# Mutating a nanobody against a TipAS antibiotic-recognition domain

The target is a TipAS antibiotic-recognition domain-containing protein from Calidithermus, possibly just one domain of it: MKPLDELFREAGEAHHRAFAHAGGDDPQWPRWYAEYLHPRLQAYARRPLGREELAEWLARMGREVQGPGWPAQYARRFSEEYGRE

The starting binder is a 118-residue nanobody: QVQLQESGGGLVQPGGSLRLSCIASGRISSTFIVGWFRQVPGKERTFVSGILIGDDSTYYVNSVKGRFTISRDRAKNTVYLQMNSLKPEDTAVYYCAAKDSPQRAGYWGQGTQVTVSS

Here is the predicted structure of the unmutated complex.
């Protein structure tokens, strides 16, 4: 099972591929990330997560997390809120 | 913060070549995409080419494939656009752009004019 921060990094890279034509811009990015991550995050969570809950959490992360290293910060916060441990 | 400075634009005849440079000040981390857009007066900026910093994957609009090559120099924190076989329809202001993720605003240079005419 890959490190959770690598999974968030992968979501970012996948989004860049899909939105390169727009310079990475996507006003609906929390839903796009949630669709990518929803099937991939379940093994890391202590309970099943819905796509809408995940999208809302991602939107909050976008507002709250600043600076370089955002995949690791998202991973830490996801583990705190949803992690098995 | 990231600041971008383009250079290398100019006037060139059809069939000629130019190399654009985009020097970044500040940290470009592996989660960034960096690339080039171009704009003709009265129209929106349109995508030309991009490079994913994490794995150096490159992307091009169809009209420039085989003629333009994007690359970077990690040591100089610089992204290049080599433009060969230039055509009059390539005439535009070329902008360098960089973006970490969709949750953050992108960064833009001030643009460099490329003019292809006889």
């Amino acid at each position: 099972m890959k490190p959770l921060d690598e999974l968030f990094r992968e979501a970012g890279e996948a989004h860049h591929r899909a939105f390169a034509h727009a310079g990475g811009d996507d006003p609906q990015w929390p839903r796009w990330y949630a669709e990518y991550l929803h099937p991939r995050l379940q093994a890391y969570a202590r309970r099943p997560l819905g796509r809408e809950e995940l999208a809302e959490w991602l939107a909050r992360m976008g507002r709250e997390v600043q600076g370089p290293g955002w995949p690791a910060q998202y991973a830490r916060r996801f583990s705190e809120e949803y992690g098995r441990e | 913060q990231v600041q971008l400075q383009e250079s290398g634009g100019g006037l060139v005849q059809p069939g000629g070549s130019l190399r654009l440079s985009c020097i970044a000040s500040g940290r470009i981390s592996s989660t960034f995409i960096v690339g080039w857009f171009r704009q003709v007066p009265g129209k929106e900026r349109t995508f030309v080419s991009g490079i994913l910093i994490g794995d150096d994957s490159t992307y091009y609009v169809n009209s420039v494939k085989g003629r333009f090559t994007i690359s970077r120099d990690r040591a100089k924190n610089t992204v290049y656009l080599q433009m060969n076989s230039l055509k009059p329809e390539d005439t535009a202001v070329y902008y360098c752009a960089a973006k970490d993720s969709p949750q953050r605003a992108g960064y833009w240079g001030q643009g460099t004019q490329v003019t292809v005419s006889s």

Numbering runs sequentially along each chain, without an antibody scheme. The target's site includes a helical stretch from R9 to R17, loops at A20–D25 and Q66–G69, and the aromatic residues W29, Y33, W70 and Y74. Every structure and binding outcome here comes from computation rather than experiment. Each design is compared with its parent, the best design up to that point.

## 1. P102T/Q103W

If P102T/Q103W were made, would binding suffer? Yes, it is predicted to. In the parent's CDR3, P102 rests against target H15, W29 and Y33, while Q103 touches target W29 and G62 and hydrogen-bonds to Y74. The mutant cannot be placed reliably, so contacts cannot show which mutation is responsible.

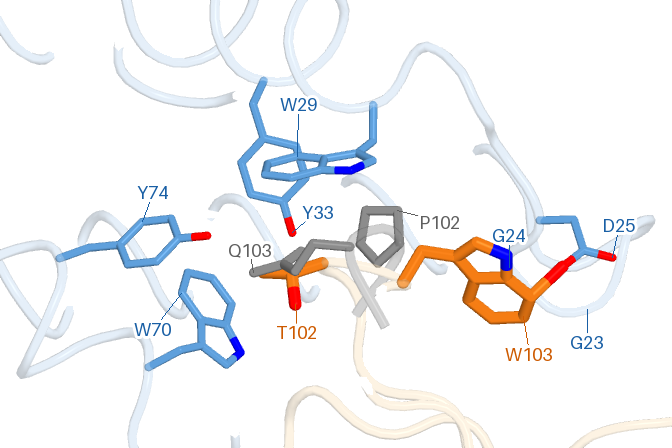
P102T/Q103W near target W29, Y33 and Y74, with old side chains gray, new ones orange and target residues blue. Each close-up shows one of several predicted models, with close polar atoms joined by dashes; only those that persist from model to model count as bonds in the text.

## 2. Q103N

Is the Q103N variant a weaker or stronger partner? Stronger, the prediction says, and it becomes the parent. The shorter CDR3 amide gives up target W29, G62 and Y74 and only grazes Q66. Elsewhere some contacts go and others appear, including a hydrogen bond from binder S30 to target E13, so the benefit may be indirect.

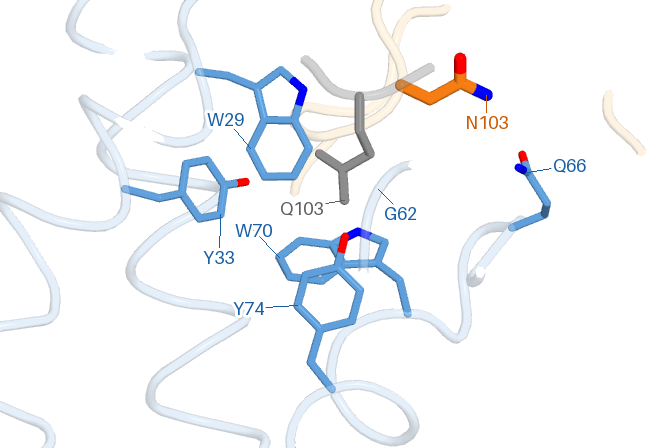
Q103N with target W29, G62, Q66 and Y74.

## 3. S29T/A105D

Is S29T/A105D worth synthesizing for tighter binding? Likely yes: predicted binding improves, and both mutations carry forward. CDR1 position 29 brushes target P68 before and after, and CDR3 position 105 has no lasting contact either way. Two backbone hydrogen bonds disappear elsewhere, so the contacts leave the gain unexplained.

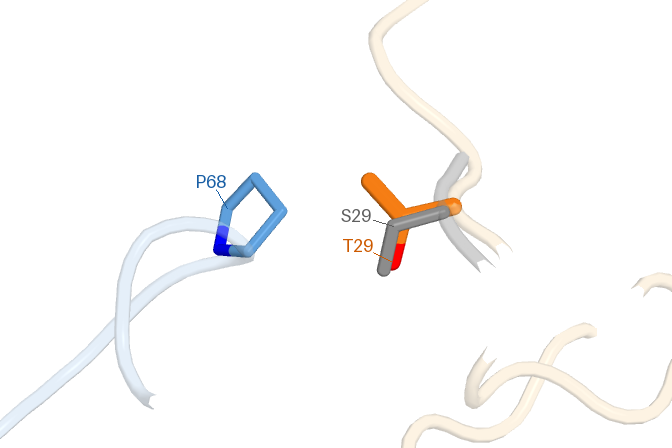
S29T beside target P68.

## 4. D100V

Does D100V improve binding? No, predicted binding is far worse. D100 in CDR3 hydrogen-bonds to target W70, whereas valine lies against target G67. Its side chain cannot accept a hydrogen bond, which probably matters here. Binder S101 also loses its bond to target H15.

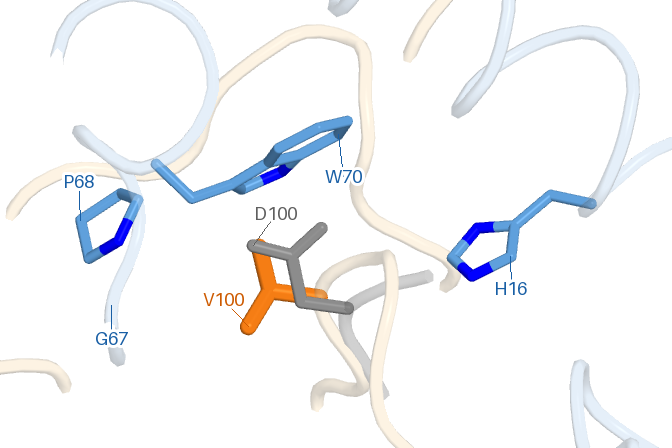
D100V with target G67 and W70.

## 5. S101G

If S101G were made, would binding suffer? Yes, a loss is expected. This CDR3 serine fits against target G12 and H16 and hydrogen-bonds to H15 and Y33. Glycine merely skims H16 and Y33, suggesting that the hydroxyl helps anchor the loop.

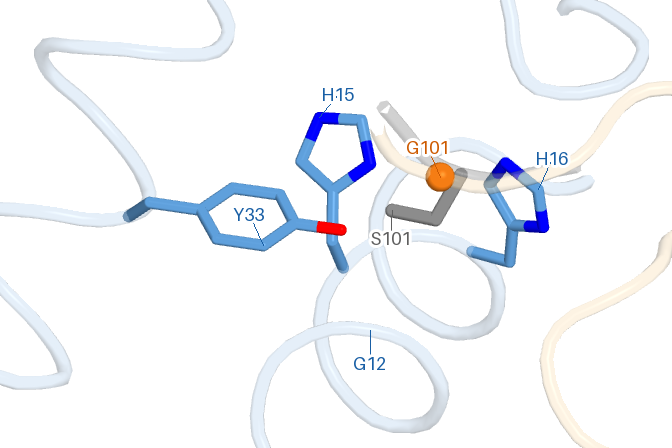
S101G among target G12, H15, H16 and Y33.

## 6. P102F/R104Y

Is P102F/R104Y a weaker or stronger partner? Much weaker, as modelled. In CDR3, phenylalanine keeps proline's contacts with target W29 and W70 and adds Y33 and Y74, while position 104 moves from target W29 to D25. The extra aromatic contact may not repay the loss of proline's rigidity or of binder S101's bond to target H15, but neither mutation is tested alone.

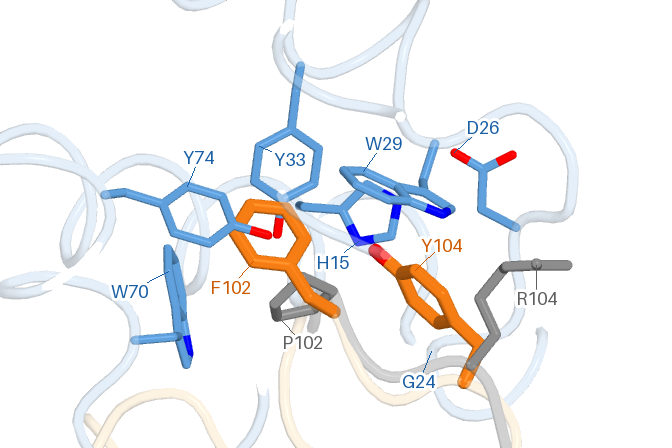
P102F/R104Y with target W29, Y33, W70 and Y74.

## 7. I33Y

Is I33Y worth making for tighter binding? No, it is predicted to bind worse. Tyrosine retains this CDR1 isoleucine's contacts with target H16, A20 and G23, adding G24 and a hydrogen bond to the A20 backbone. However, binder T31, F47 and S101 each lose a contact while others gain, so the ring may shift the overall fit.

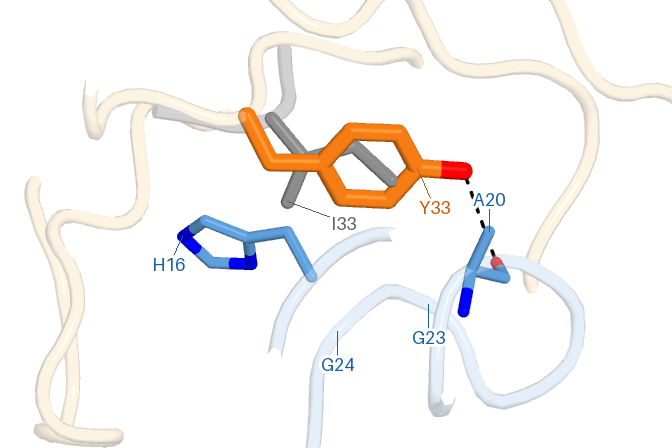
I33Y against target H16, A20, G23 and G24.

## 8. T31Y/R104Y

Does T31Y/R104Y improve binding? No, computed binding falls sharply. In CDR1, Y31 keeps target R9 and W70 but trades G12 and H16 for P68 and P71. In CDR3, Y104 loses arginine's contact with target W29, and binder D100 and S101 lose hydrogen bonds. Both designs containing R104Y fare badly, so the blame cannot be pinned on T31Y.

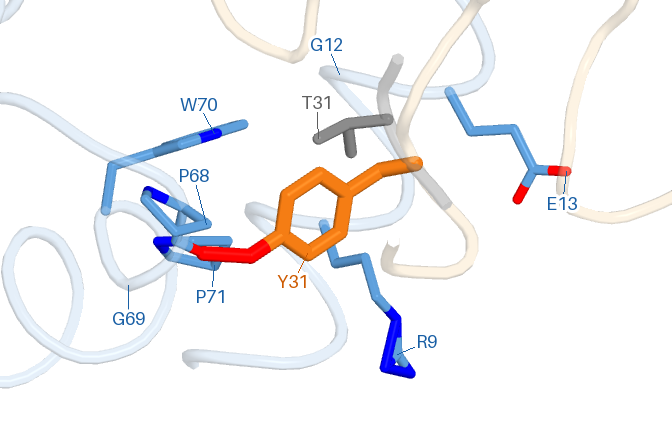
T31Y with target R9, G12, P68, W70 and P71.

## 9. L52Q

If L52Q were made, would binding suffer? Yes, severely, by prediction. L52 in CDR2 lies against target H16 and R17, whose ring and long aliphatic stem offer surfaces for a nonpolar side chain. A polar amide may suit them less, though the mutant has no dependable pose to confirm this.

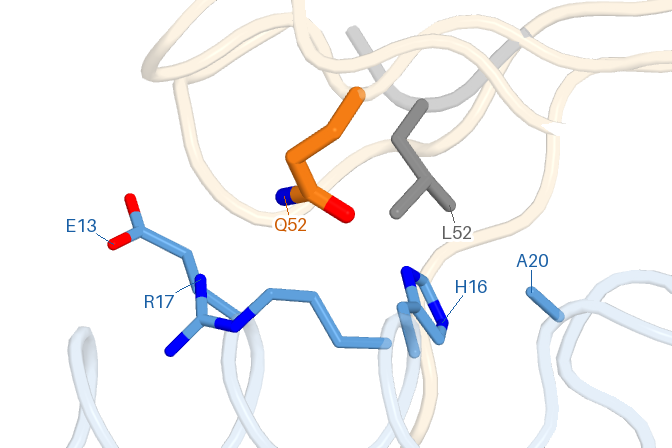
L52Q near target H16 and R17.

## 10. P102E

Is P102E a weaker or stronger partner? Far weaker, it appears from the model. Proline sits on target W29 and W70, whereas glutamate forms a salt bridge with target R9, touches P68 and bonds to the G69 backbone. Binder S101 loses contacts with target H15 and H16, suggesting that the charge draws CDR3 out of its aromatic seat.

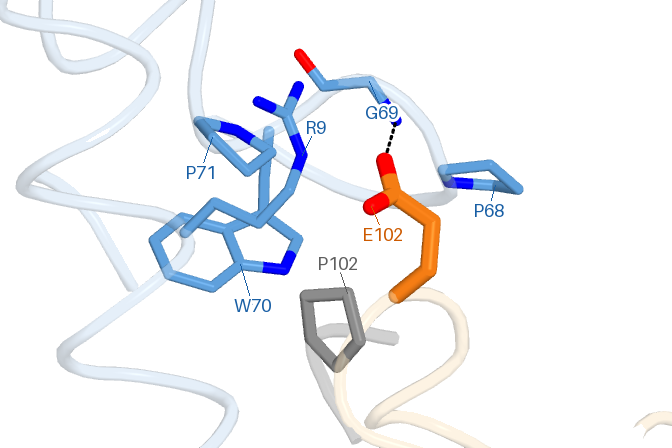
P102E with target R9, P68, G69 and W70, the old binder laid onto the new pose.

## 11. I33V

Is I33V worth synthesizing for tighter binding? No, it is expected to bind worse. One carbon smaller, valine keeps target H16 but no longer reaches A20 or G23. Since tyrosine also falls short, this CDR1 position seems to prefer an intermediate size.

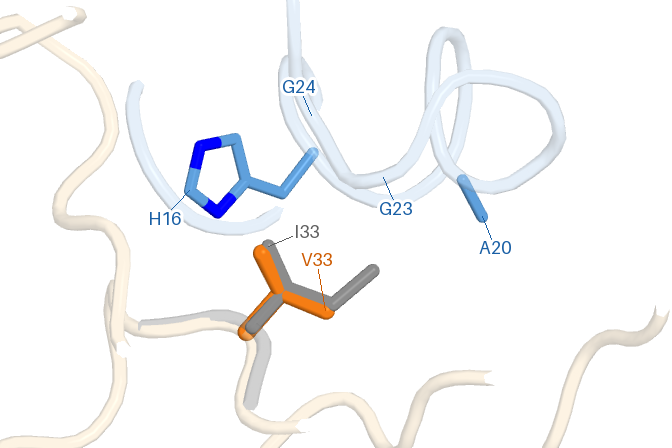
I33V with target H16, A20 and G23.

## 12. F32W/K99R

Does F32W/K99R improve binding? No, it makes predicted binding worse. CDR1 F32 grazes target H16 and P68, and tryptophan grazes only H16. In CDR3, arginine preserves lysine's salt bridge to target D25 and adds contacts with G23 and G24. These changes neither explain the decline nor single out a mutation.

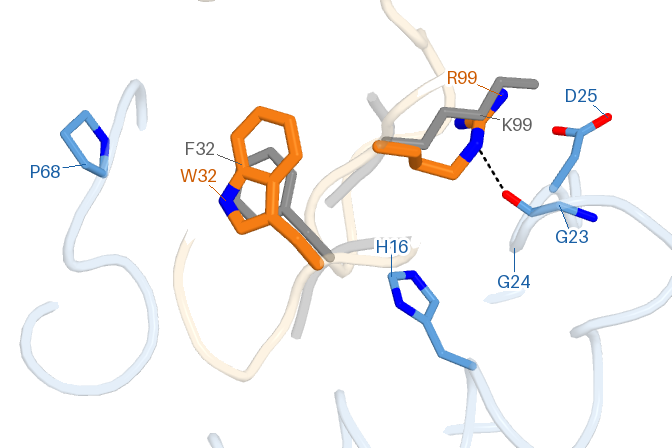
F32W/K99R with target H16, G23, D25 and P68.

## 13. F32L

If F32L were made, would binding suffer? Yes, the predicted loss is large. Leucine drops only a faint touch on target P68, and contacts are gained elsewhere. The interface offers no clear reason, though phenylalanine may support the shape of CDR1.

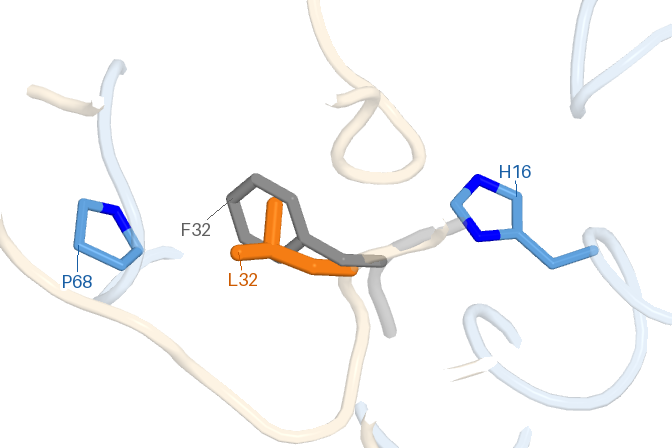
F32L near target H16 and P68.

## 14. T31G

Is T31G a weaker or stronger partner? Much weaker, by computation. Glycine keeps the backbone hydrogen bond to target H16 but forfeits threonine's packing against R9, G12 and W70. Binder R27, L52 and S101 also lose contacts, so this small CDR1 side chain may steady a wider area.

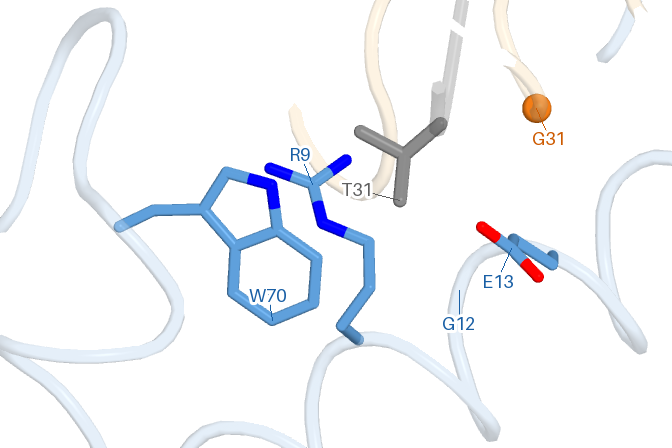
T31G with target R9, G12 and W70.

## 15. Y59H/S101D

Is Y59H/S101D worth making for tighter binding? Probably not; predicted binding is about the same, and the parent stays. Either ring at CDR2 position 59 touches target A20. In CDR3, aspartate keeps serine's hydrogen bonds and adds bonds to target H16 and, through its backbone, W70, while binder I33 loses target A20. Both mutations may be tolerated, or their effects may cancel.

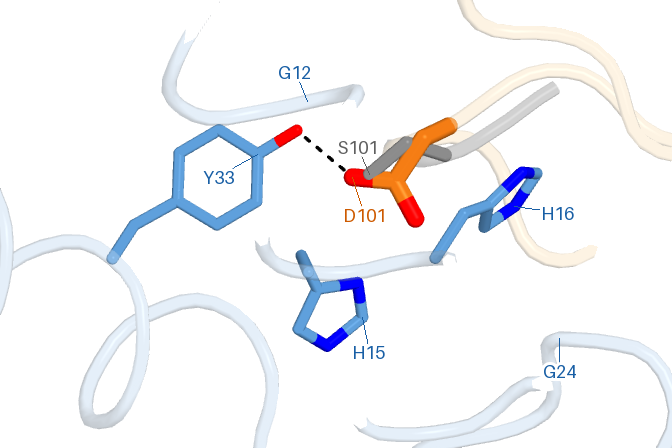
S101D among target G12, H15, H16 and Y33.

## 16. N103Q/R104P

Does N103Q/R104P improve binding? Yes, it is predicted to, and this design becomes the parent. N103 has no stable contact, whereas the restored glutamine hydrogen-bonds to the backbone of target G67. Proline only brushes target W29, where arginine packed. Because asparagine beats glutamine in design 2, proline may reshape CDR3 in a way that suits the longer amide.

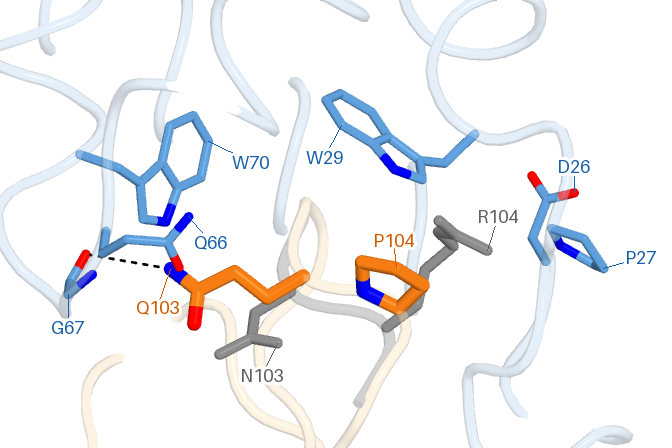
N103Q/R104P with target W29, Q66 and G67.

## 17. S30T/L52I

If S30T/L52I were made, would binding suffer? Yes, modelled binding is far worse. CDR1 position 30 still bonds to target E13, and CDR2 position 52 still meets target H16 and R17, but binder Q103 loses its bond to target G67. Both mutations add a branch next to the backbone, which might disturb the loops; their effects cannot be separated.

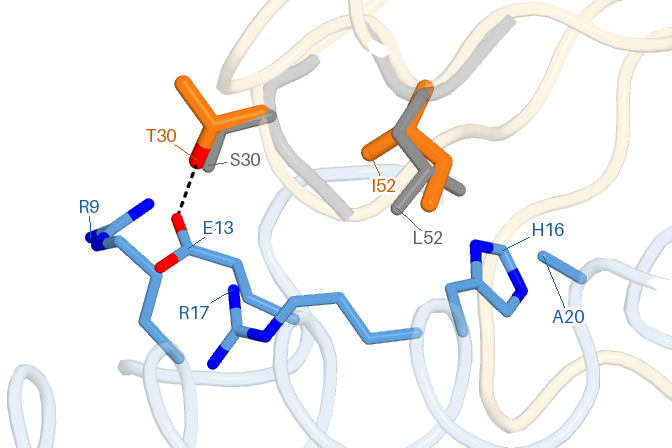
S30T/L52I with target E13, H16 and R17.

## What does this target want from a binder?

Design 16 is the best overall. It differs from the start by S29T/R104P/A105D and is predicted to bind far better, with a confidently modelled interface.

Its sequence is: QVQLQESGGGLVQPGGSLRLSCIASGRITSTFIVGWFRQVPGKERTFVSGILIGDDSTYYVNSVKGRFTISRDRAKNTVYLQMNSLKPEDTAVYYCAAKDSPQPDGYWGQGTQVTVSS

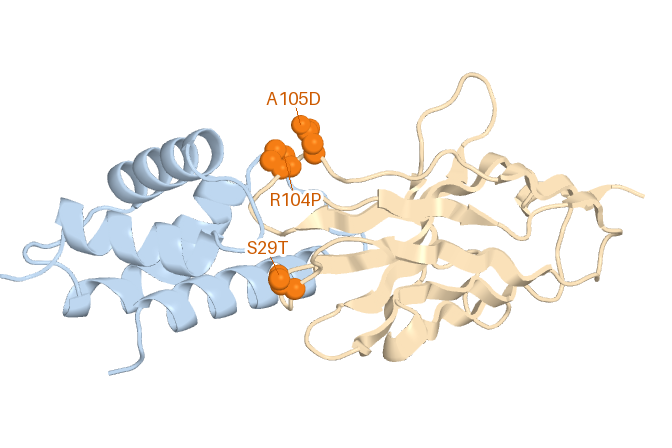
The final complex, with the target pale blue, the binder pale orange and side chains that differ from the start as orange spheres.

Along the target's R9–G23 stretch, the predictions favor closely fitted binder side chains: a small T31 against R9 and G12, a medium hydrophobic I33 spanning H16, A20 and G23, and a leucine at 52 over H16 and R17. The binder's S30 hydroxyl bonds to target E13, and its aromatic F37, F47 and Y59 cover the target's A20–G23 loop.

In CDR3, they favor a positive K99 by target D25, hydrogen-bonding groups at 100 for target W70 and at 101 for target H15 and Y33, and P102 among the target's aromatic rings. Binder Q103 does best when paired with P104.

They disfavor glycine at binder positions 31 and 101, tyrosine or valine at 33, glutamine at 52, valine at 100 and a negative charge at 102. They also favor keeping binder F32 despite its faint contact, a reminder that contacts alone are an incomplete guide to predicted binding.